Reading one designed minibinder against an ESAT-6-like protein, mutation by mutation

The residue to look at first on this target is Trp43. It sits in a short loop between two long helices, in the Trp-X-Gly motif typical of this protein family, and offers a broad aromatic face to anything that docks there. Around it are Leu36, Leu39, Ala47, Phe51, Leu54 and Trp58, a mostly greasy surface with one acidic residue, Glu46, at its edge. The target is an ESAT-6-like protein from Allokutzneria, and the binder is a 66-residue minibinder. Every structure here is a model, and each effect was worked out by comparing how a structure prediction model scored the interfaces, so nothing was measured.

Target: MTQYEVNAEAMGKASVDVARVRDQLVGQLNSLRGQLEPLQGQWKGEASKAFQTLMRSWGEQTLKLNNALGVISDQLGQSGKSYIRREQQATEGMSSIRAGLEGL
Starting binder: DKILEKAFAKEEKKVKEVKKKAKELEEAGDDDEAKQFKIIAMIYQIFIDLVKAGLKSVLQKIDAAQ

Predicted starting complex, target first:
Amino acid sequence: MTQYEVNAEAMGKASVDVARVRDQLVGQLNSLRGQLEPLQGQWKGEASKAFQTLMRSWGEQTLKLNNALGVISDQLGQSGKSYIRREQQATEGMSSIRAGLEGL
Amino acid sequence: DKILEKAFAKEEKKVKEVKKKAKELEEAGDDDEAKQFKIIAMIYQIFIDLVKAGLKSVLQKIDAAQ
């Protein structure tokens, strides 16, 4: 069995495993956001705006994370080079939350 | 694992800035608003920690494939 054939089988398994982690992570993030959003009316002053910004950014970044990990999973099934980009994409997703908090 | 810590360094700094705002509000006597900013910092930290844990798991799955 050649190096490329062994790597292709391992990448196929990694593709499935990444998709599973994606589903678990996104599910956890959406569930927690749903538990936190009802608290929107309990904040005062600047904290109310900060919470609103955080919850909106949480949802947006969760969606971006879901899409990025989906792309990584698909590309692992086709080639072994995609995982480097997924780390960069996830890091860029976090910058939106940071920027929202800076506006406070 | 050090890659993940470096990738989230700016987000961790932002959490510290929110905590600093809370401390400034305490020193100004605005204890109720300070507590609210502390909670917001905790919520942001929870988000960061969950994403880090998930990405660590993804990297482990890819490393096992090599």
């Amino acid at each position: 069995m050649t190096q490329y054939e062994v790597n292709a089988e391992a990448m196929g398994k990694a593709s499935v495993d990444v998709a599973r982690v994606r589903d678990q992570l996104v599910g956890q993030l959406n569930s927690l956001r749903g538990q936190l959003e009802p608290l929107q009316g309990q904040w005062k002053g600047e904290a109310s705006k900060a919470f609103q910004t955080l919850m909106r950014s949480w949802g947006e970044q969760t969606l971006k994370l879901n899409n990025a990990l989906g792309v990584i999973s698909d590309q692992l099934g086709q080639s072994g080079k995609s995982y480097i980009r997924r780390e960069q994409q996830a890091t860029e997703g976090m910058s939106s939350i940071r920027a929202g908090l800076e506006g406070l | 694992d050090k890659i993940l810590e470096k990738a989230f360094a700016k987000e961790e700094k932002k959490v510290k800035e929110v905590k600093k705002k809370a401390k400034e509000l305490e020193e100004a006597g605005d204890d109720d608003e300070a507590k609210q900013f502390k909670i917001i910092a905790m919520i942001y930290q929870i988000f960061i920690d969950l994403v880090k844990a998930g990405l660590k798991s993804v990297l482990q799955k890819i490393d096992a494939a090599q």

In the starting model, the binder's second helix did most of the work. Its Ile39, Ile40 and Ile43 lay against the target's Trp43, Phe47 reached Leu29 and Trp58, and Val58 sat on Val18, Val21 and Leu69 further along. The first helix contributed less, mainly Lys14 against Glu102 and a salt bridge from Lys21 to Glu46. Each mutant below was built on the baseline, meaning the best design so far.

The first mutant carried I43F, L50V and V51A, all on the second helix. With these three mutations, the binder likely ranked above the starting design, so it became the new baseline. Ile43 had touched the target's Leu36, Trp43, Leu54 and Trp58. Phe43 kept the first three, let go of Trp58 and added Leu39 and Phe51. Val50 stayed on Leu29, while Ala51 made only slight contact with Leu25 and Leu65. A flat aromatic ring probably suits this greasy pocket, but the three mutations came together and the credit can't be divided.

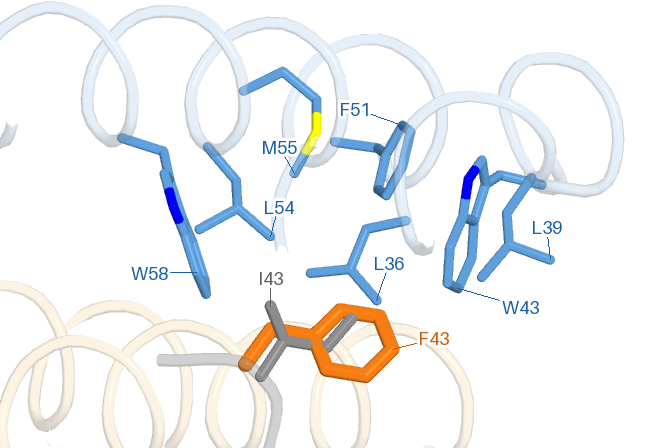
Close-up of I43F, with the old side chain in gray, the new one in orange and target residues including Leu36, Leu39, Trp43, Phe51 and Leu54 in blue. These views use one predicted model apiece and draw its polar contacts as dashes; a bond that most other predictions lack is treated as absent in the text.

Next came E11D, on the first helix. If E11D were engineered into this binder, the target would be expected to find it an unchanged partner, and the baseline stayed put. Glu11 had only grazed the target's Gln61, whereas Asp11 rested on Leu101. Nearby, Ile3 met Met94, Phe8 met Leu101 and Lys10 formed a salt bridge with Glu102. The extra contacts came with no predicted gain, perhaps because a charged side chain gets little from a leucine.

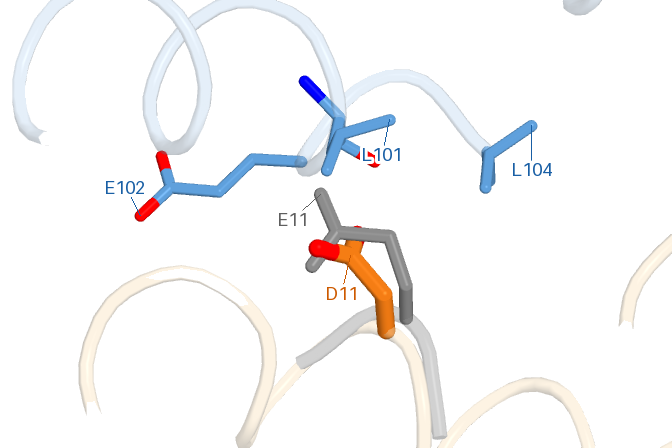
Close-up of E11D, with the old binder laid onto the new pose, near target residues Leu101, Glu102 and Leu104.

F37Y changed a second-helix residue that sat against the target's Glu46, Ala47 and Ala50. Introduced into this binder, F37Y was a predicted setback for binding, and the baseline was kept. Tyr37 still touched Glu46 and Ala47 but lost Ala50, and the neighboring Gln36 lost its hydrogen bond to the backbone of Gln42. The added hydroxyl probably fits poorly where the phenylalanine ring had lain against small alanines.

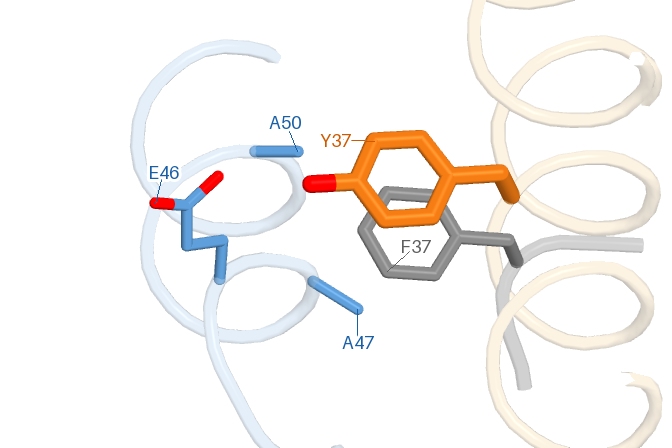
Close-up of F37Y beside target residues Glu46, Ala47 and Ala50.

The following mutant combined F37Y with I40V and A65V. Re: this trio on this binder, it was predicted to bind the target more loosely, so it was not carried forward. Tyr37 now kept all three of its neighbors and hydrogen-bonded to the backbone of Glu46. Val40 stayed on Trp43, Ala50 and Phe51, traded Ala47 for Leu54, and Val65 touched Met11 in place of Ala10. Salt bridges from Lys21 to Glu46 and from Asp32 to Lys44 disappeared. Losing those charge pairs may have outweighed the new hydrogen bond, and F37Y had already looked unfavorable alone.

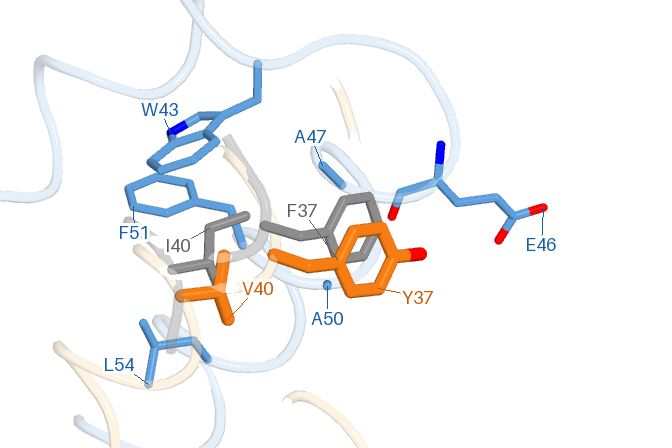
Close-up of I40V and F37Y near target residues including Trp43, Glu46, Ala47 and Phe51.

F43V and V58M then changed two of the second helix's main greasy contacts. It would seem that the pair left predicted affinity for the target far lower, and the baseline held. Phe43 had filled the space among Leu36, Leu39, Trp43, Phe51 and Leu54, while Val58 had covered Val18, Val21 and Leu69. The model could not settle on a docked arrangement for this mutant, so there are no new contacts to read. Valine is much smaller than phenylalanine and may leave the pocket underfilled, though V58M could share the blame.

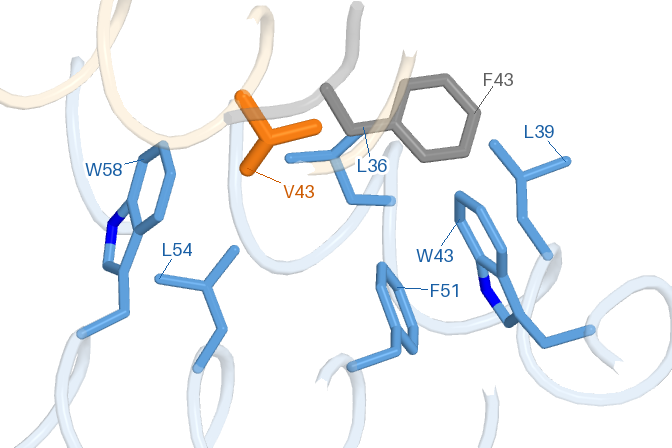
Close-up of F43V at the pocket formed by target residues including Leu36, Leu39, Trp43, Phe51 and Leu54.

Another mutant paired E11P on the first helix with K52R on the second. With both mutations, the binder likely ranked above the baseline, and it replaced it. Pro11 rested on the target's Leu101, where Glu11 had only brushed Gln61. Residue 52 had no steady contact as lysine or as arginine. An uncharged proline is probably a better match for a leucine than an acid is, which would fit the flat result for E11D, but K52R was never tested separately.

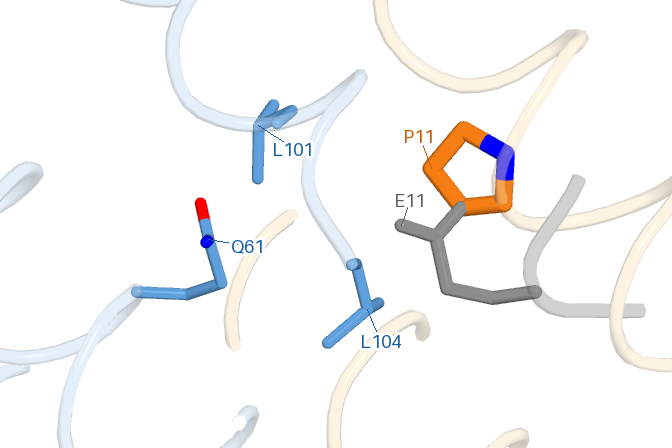
Close-up of E11P near target residues Gln61, Leu101 and Leu104.

G54Y put a large side chain where the second helix had none. If G54Y were engineered into this binder, the target would be predicted to find it an unchanged partner, so the baseline stayed. Gly54 had barely met Val21 and Leu25. Tyr54 lay against both, added Gln24 and hydrogen-bonded to Gln28. Meanwhile Leu55 came away from Leu65, and Ser57 from Val21. The new contacts may simply have paid for the lost ones.

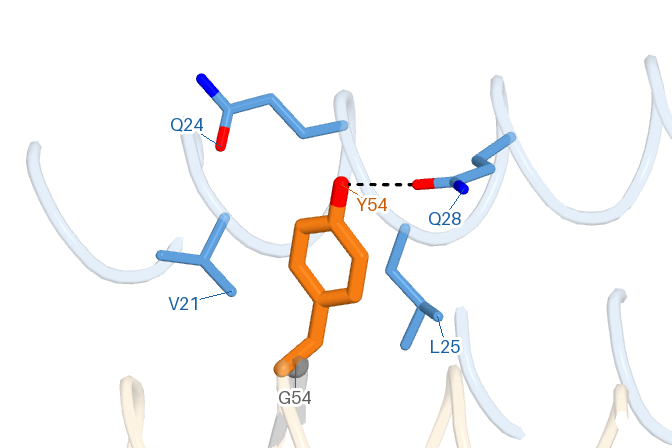
Close-up of G54Y beside target residues Val21, Gln24, Leu25 and Gln28.

D32E, V58D and A65W were introduced together, all on the second helix. Introduced into this binder, they were a large predicted setback for binding, and the baseline was kept. Asp32 had grazed Lys44, Val58 had nestled against Val18, Val21 and Leu69, and Ala65 had touched Ala10. No dependable docked model came out, so the new side chains can't be placed. Burying an acid among those aliphatic residues is a likely cost, but the bulky tryptophan may also have contributed.

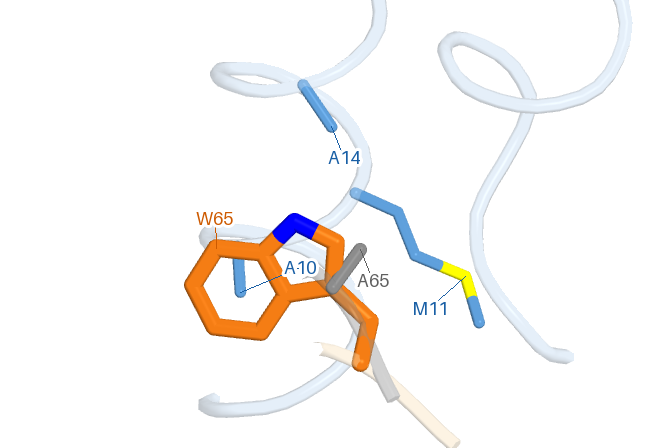
Close-up of A65W near target residues Ala10, Met11 and Ala14.

F8L and S57G came as a pair, one on each helix. This mutant was predicted to bind the target more loosely, and it was dropped. Phe8 had been on Leu101 and Ser57 on Val21, but neither replacement kept a steady contact. Glu33 also lost its hydrogen bond to the backbone of Ala47, and Gln36 its bond to the backbone of Gln42. Glycine has no side chain to offer Val21 and loosens helices, so S57G may have hurt, but this pair alone can't separate the two.

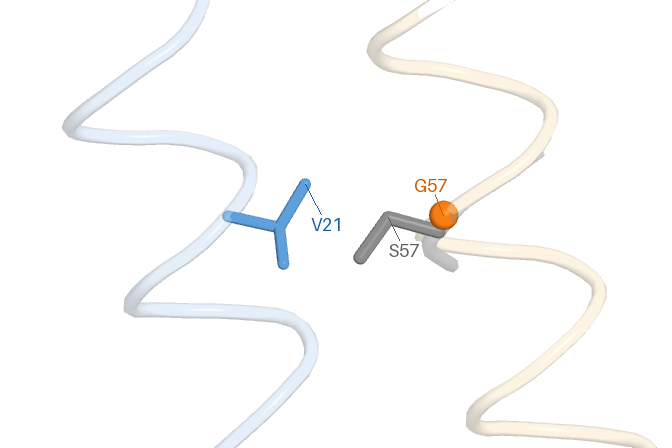
Close-up of S57G beside target residue Val21.

K6Y, F37T and I62Y made up the next mutant. It would seem that the three left predicted affinity for the target far lower, and the baseline did not change. Lys6 had lain along Arg98, Phe37 had covered Glu46, Ala47 and Ala50, and Ile62 had lightly touched Val18, Ile72, Leu76 and Ala90. Here too the model gave no trustworthy pose. Threonine is small and partly polar, so it probably replaces Phe37 poorly, though either tyrosine may have added to the damage.

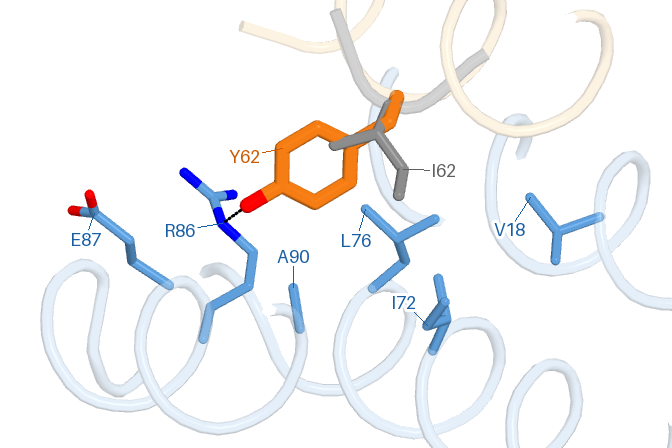
Close-up of I62Y near target residues including Val18, Ile72, Leu76 and Ala90.

K2P and K14Q both fell on the first helix. With this pair, the binder likely ranked above the baseline, and it was carried forward. Residue 2 had no steady contact before or after. Lys14 had merely skimmed Leu104, while Gln14 hydrogen-bonded to Ser57 of the target. A neutral amide is a natural partner for a serine, which may explain some of the gain, but K2P can't be ruled out as a contributor.

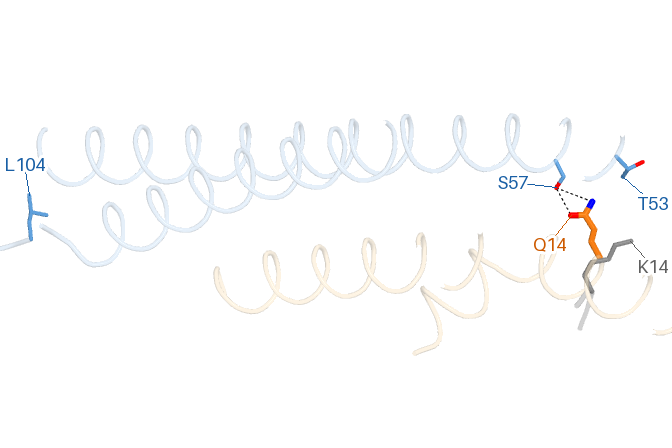
Close-up of K14Q near target residues Thr53, Ser57 and Leu104.

S57Y, V58I and I62M changed three residues near the end of the second helix. If they were engineered into this binder, the target would be predicted to find it a much looser partner, so the baseline stayed. Yet the contacts hardly moved. Tyr57 lay on Val21, which Ser57 had barely reached, Ile58 kept Val18, Val21 and Leu69, and Met62 kept Ile72. The contacts don't explain so large a drop. Crowding from three larger or longer side chains is possible, but that is a guess.

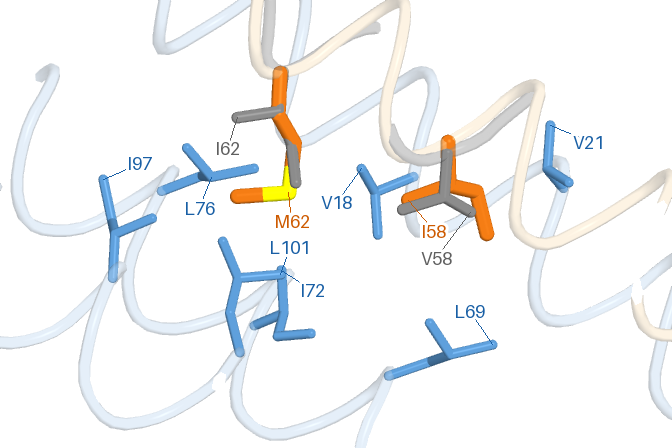
Close-up of V58I and I62M near target residues including Val18, Val21, Leu69 and Ile72.

F43Y, F47L and A51F altered three residues along the middle of the second helix. Introduced into this binder, they were a large predicted setback for binding, and the mutant was set aside. Phe43 had filled the pocket by Trp43, Phe47 had covered Leu29, Trp58 and Gln61, and Ala51 had made light contact with Leu25 and Leu65. The docked arrangement could not be modelled with confidence. The loss of an aromatic ring at 47 or the added bulk at 51 may be responsible, and these data don't say which.

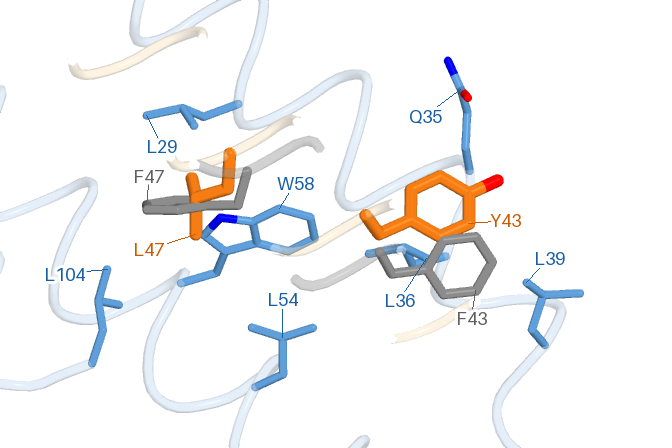
Close-up of F47L and F43Y near target residues including Leu29, Leu36, Leu39, Leu54 and Trp58.

F43Y returned, this time with Y44R. Re: this pair on this binder, it was predicted to bind the target just like the baseline, which was kept. Tyr43 held on to Leu36, Leu39, Trp43 and Leu54 and lost only Phe51. Tyr44 had touched Leu54 and hydrogen-bonded to its backbone, while Arg44 hydrogen-bonded to the backbone of Leu104 instead. Tyrosine keeps the aromatic ring, which probably explains why position 43 tolerated it here.

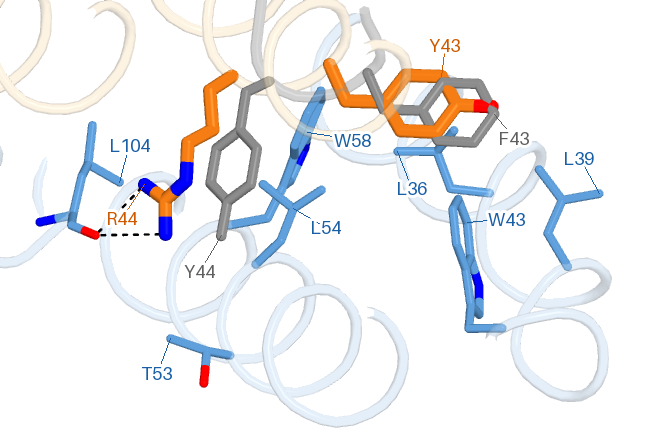
Close-up of F43Y and Y44R near target residues including Leu36, Leu39, Trp43, Leu54 and Leu104.

K21S, F47L and I62M were combined next. It would seem that they left predicted affinity for the target far lower, and the baseline stood. Ser21 lost the salt bridge to Glu46. Leu47 kept Trp58 and picked up Leu32, but gave up Leu29 and Gln61. Met62 reached further than Ile62 had, adding Met94, Ile97 and Leu101 to Ile72, and the whole binder shifted on the target. Losing a charge pair and an aromatic ring together is a plausible cause, though neither was tested alone.

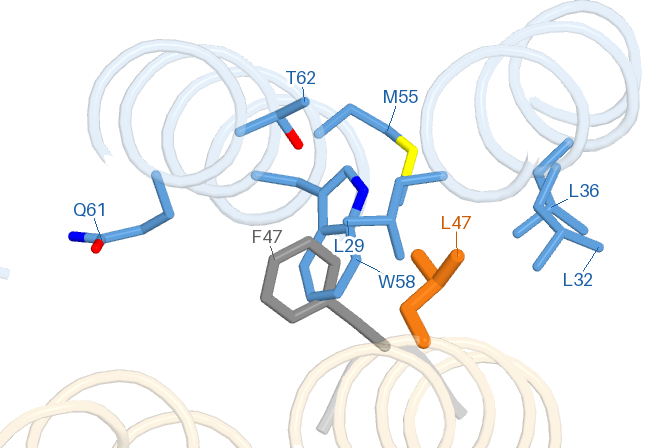
Close-up of F47L near target residues including Leu29, Leu32, Trp58 and Gln61.

A65V was then tried alone, at the far end of the second helix. With A65V, the binder likely ranked alongside the baseline, which was kept. Ala65 had touched Ala10 and Met11, and Val65 kept only Met11. Gln36, far away, lost its hydrogen bond to the backbone of Gln42. Both side chains are small and greasy, so a similar result is unsurprising.

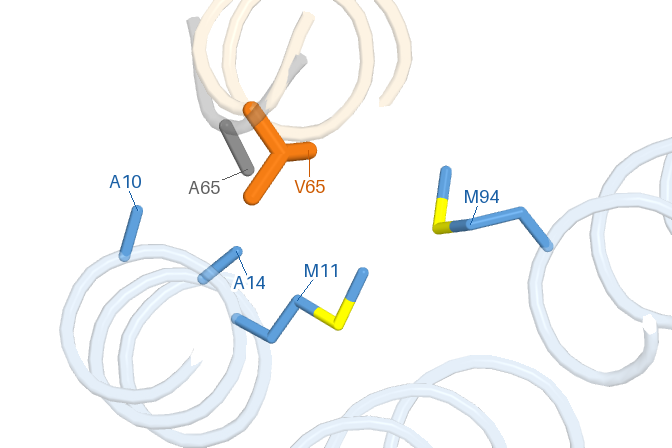
Close-up of A65V near target residues Ala10, Met11, Ala14 and Met94.

F8L also came back, now without S57G. If F8L were engineered into this binder, the target would be predicted to find it a tighter partner, and it became the new baseline. In this baseline neither Phe8 nor Leu8 made steady contact with the target. The one change seen was Lys10 coming close to Lys64, a like-charge approach that should not help. The contacts therefore don't explain the gain.

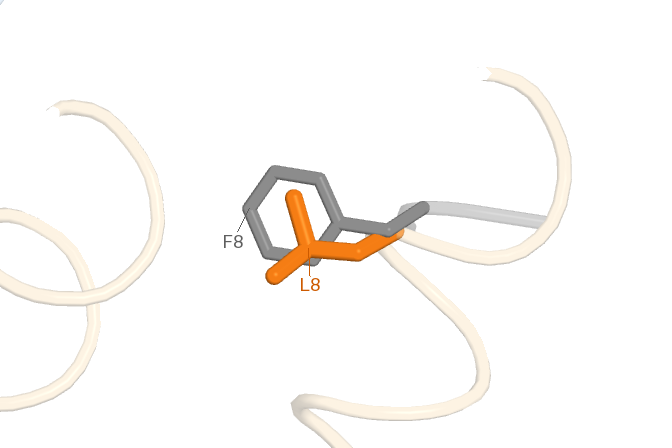
Close-up of F8L, where no target residue is close enough to be drawn.

I3T, E33S and F43M were introduced together. Introduced into this binder, they were a neutral change for predicted binding, so the baseline stayed as it was. Thr3 lost a faint touch on Leu101. Ser33 lost the hydrogen bonds Glu33 had made to the backbone of Glu46 and Ala47, but also removed a negative charge sitting close to Glu46. Met43 kept Leu36, Trp43, Phe51 and Leu54 and lost Leu39. Those losses and the relief of repulsion may have balanced out.

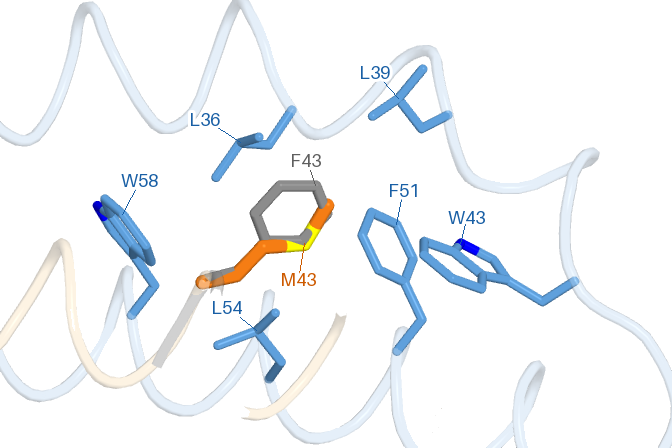
Close-up of F43M near target residues including Leu36, Leu39, Trp43, Phe51 and Leu54.

The best design overall was therefore the F8L mutant, predicted to be a far better binder than the starting design. It carries K2P, F8L, E11P, K14Q, I43F, L50V, V51A and K52R.

Best binder: DPILEKALAKPEKQVKEVKKKAKELEEAGDDDEAKQFKIIAMFYQIFIDVARAGLKSVLQKIDAAQ

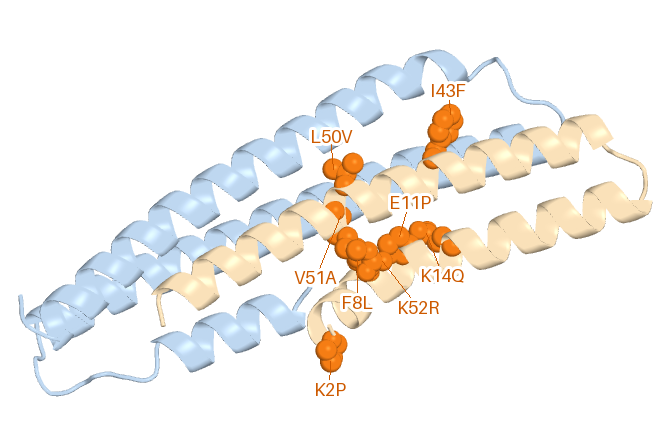
The whole final complex, with the target in pale blue, the binder in pale orange and the side chains that differ from the start shown as orange spheres.

What does this target want from a binder? The predictions favor a second helix that lays a continuous greasy face over Trp43 and its neighbors. Position 43 is central and seems to need size: phenylalanine was in the best design, tyrosine and methionine were tolerated in combinations, and valine appeared in a mutant that collapsed. Position 37 favors phenylalanine, since tyrosine alone was worse and threonine was part of a large loss. Phe47 is best left alone, because leucine there featured in two large losses, though never by itself.

Further along, Val58 looks worth keeping. Methionine, aspartate and isoleucine there all came in mutants that did far worse, always with other mutations. Ser57 also looks safer unchanged, with the same caution. Position 65 accepts alanine or valine, while tryptophan is a risk. Position 54 can take a tyrosine, but nothing was gained from it.

On the first helix, the predictions favor proline over an acid at 11 and glutamine at 14, where it can hydrogen-bond to the target's Ser57, although each arrived with a partner mutation. Leucine at 8 helped by itself, for reasons the contacts don't show. Lys21 is a sensible residue to keep for its salt bridge with Glu46. What to avoid is shrinking the side chains around Trp43, burying charge beside Val18, Val21 and Leu69, and counting a new contact as a gain in its own right.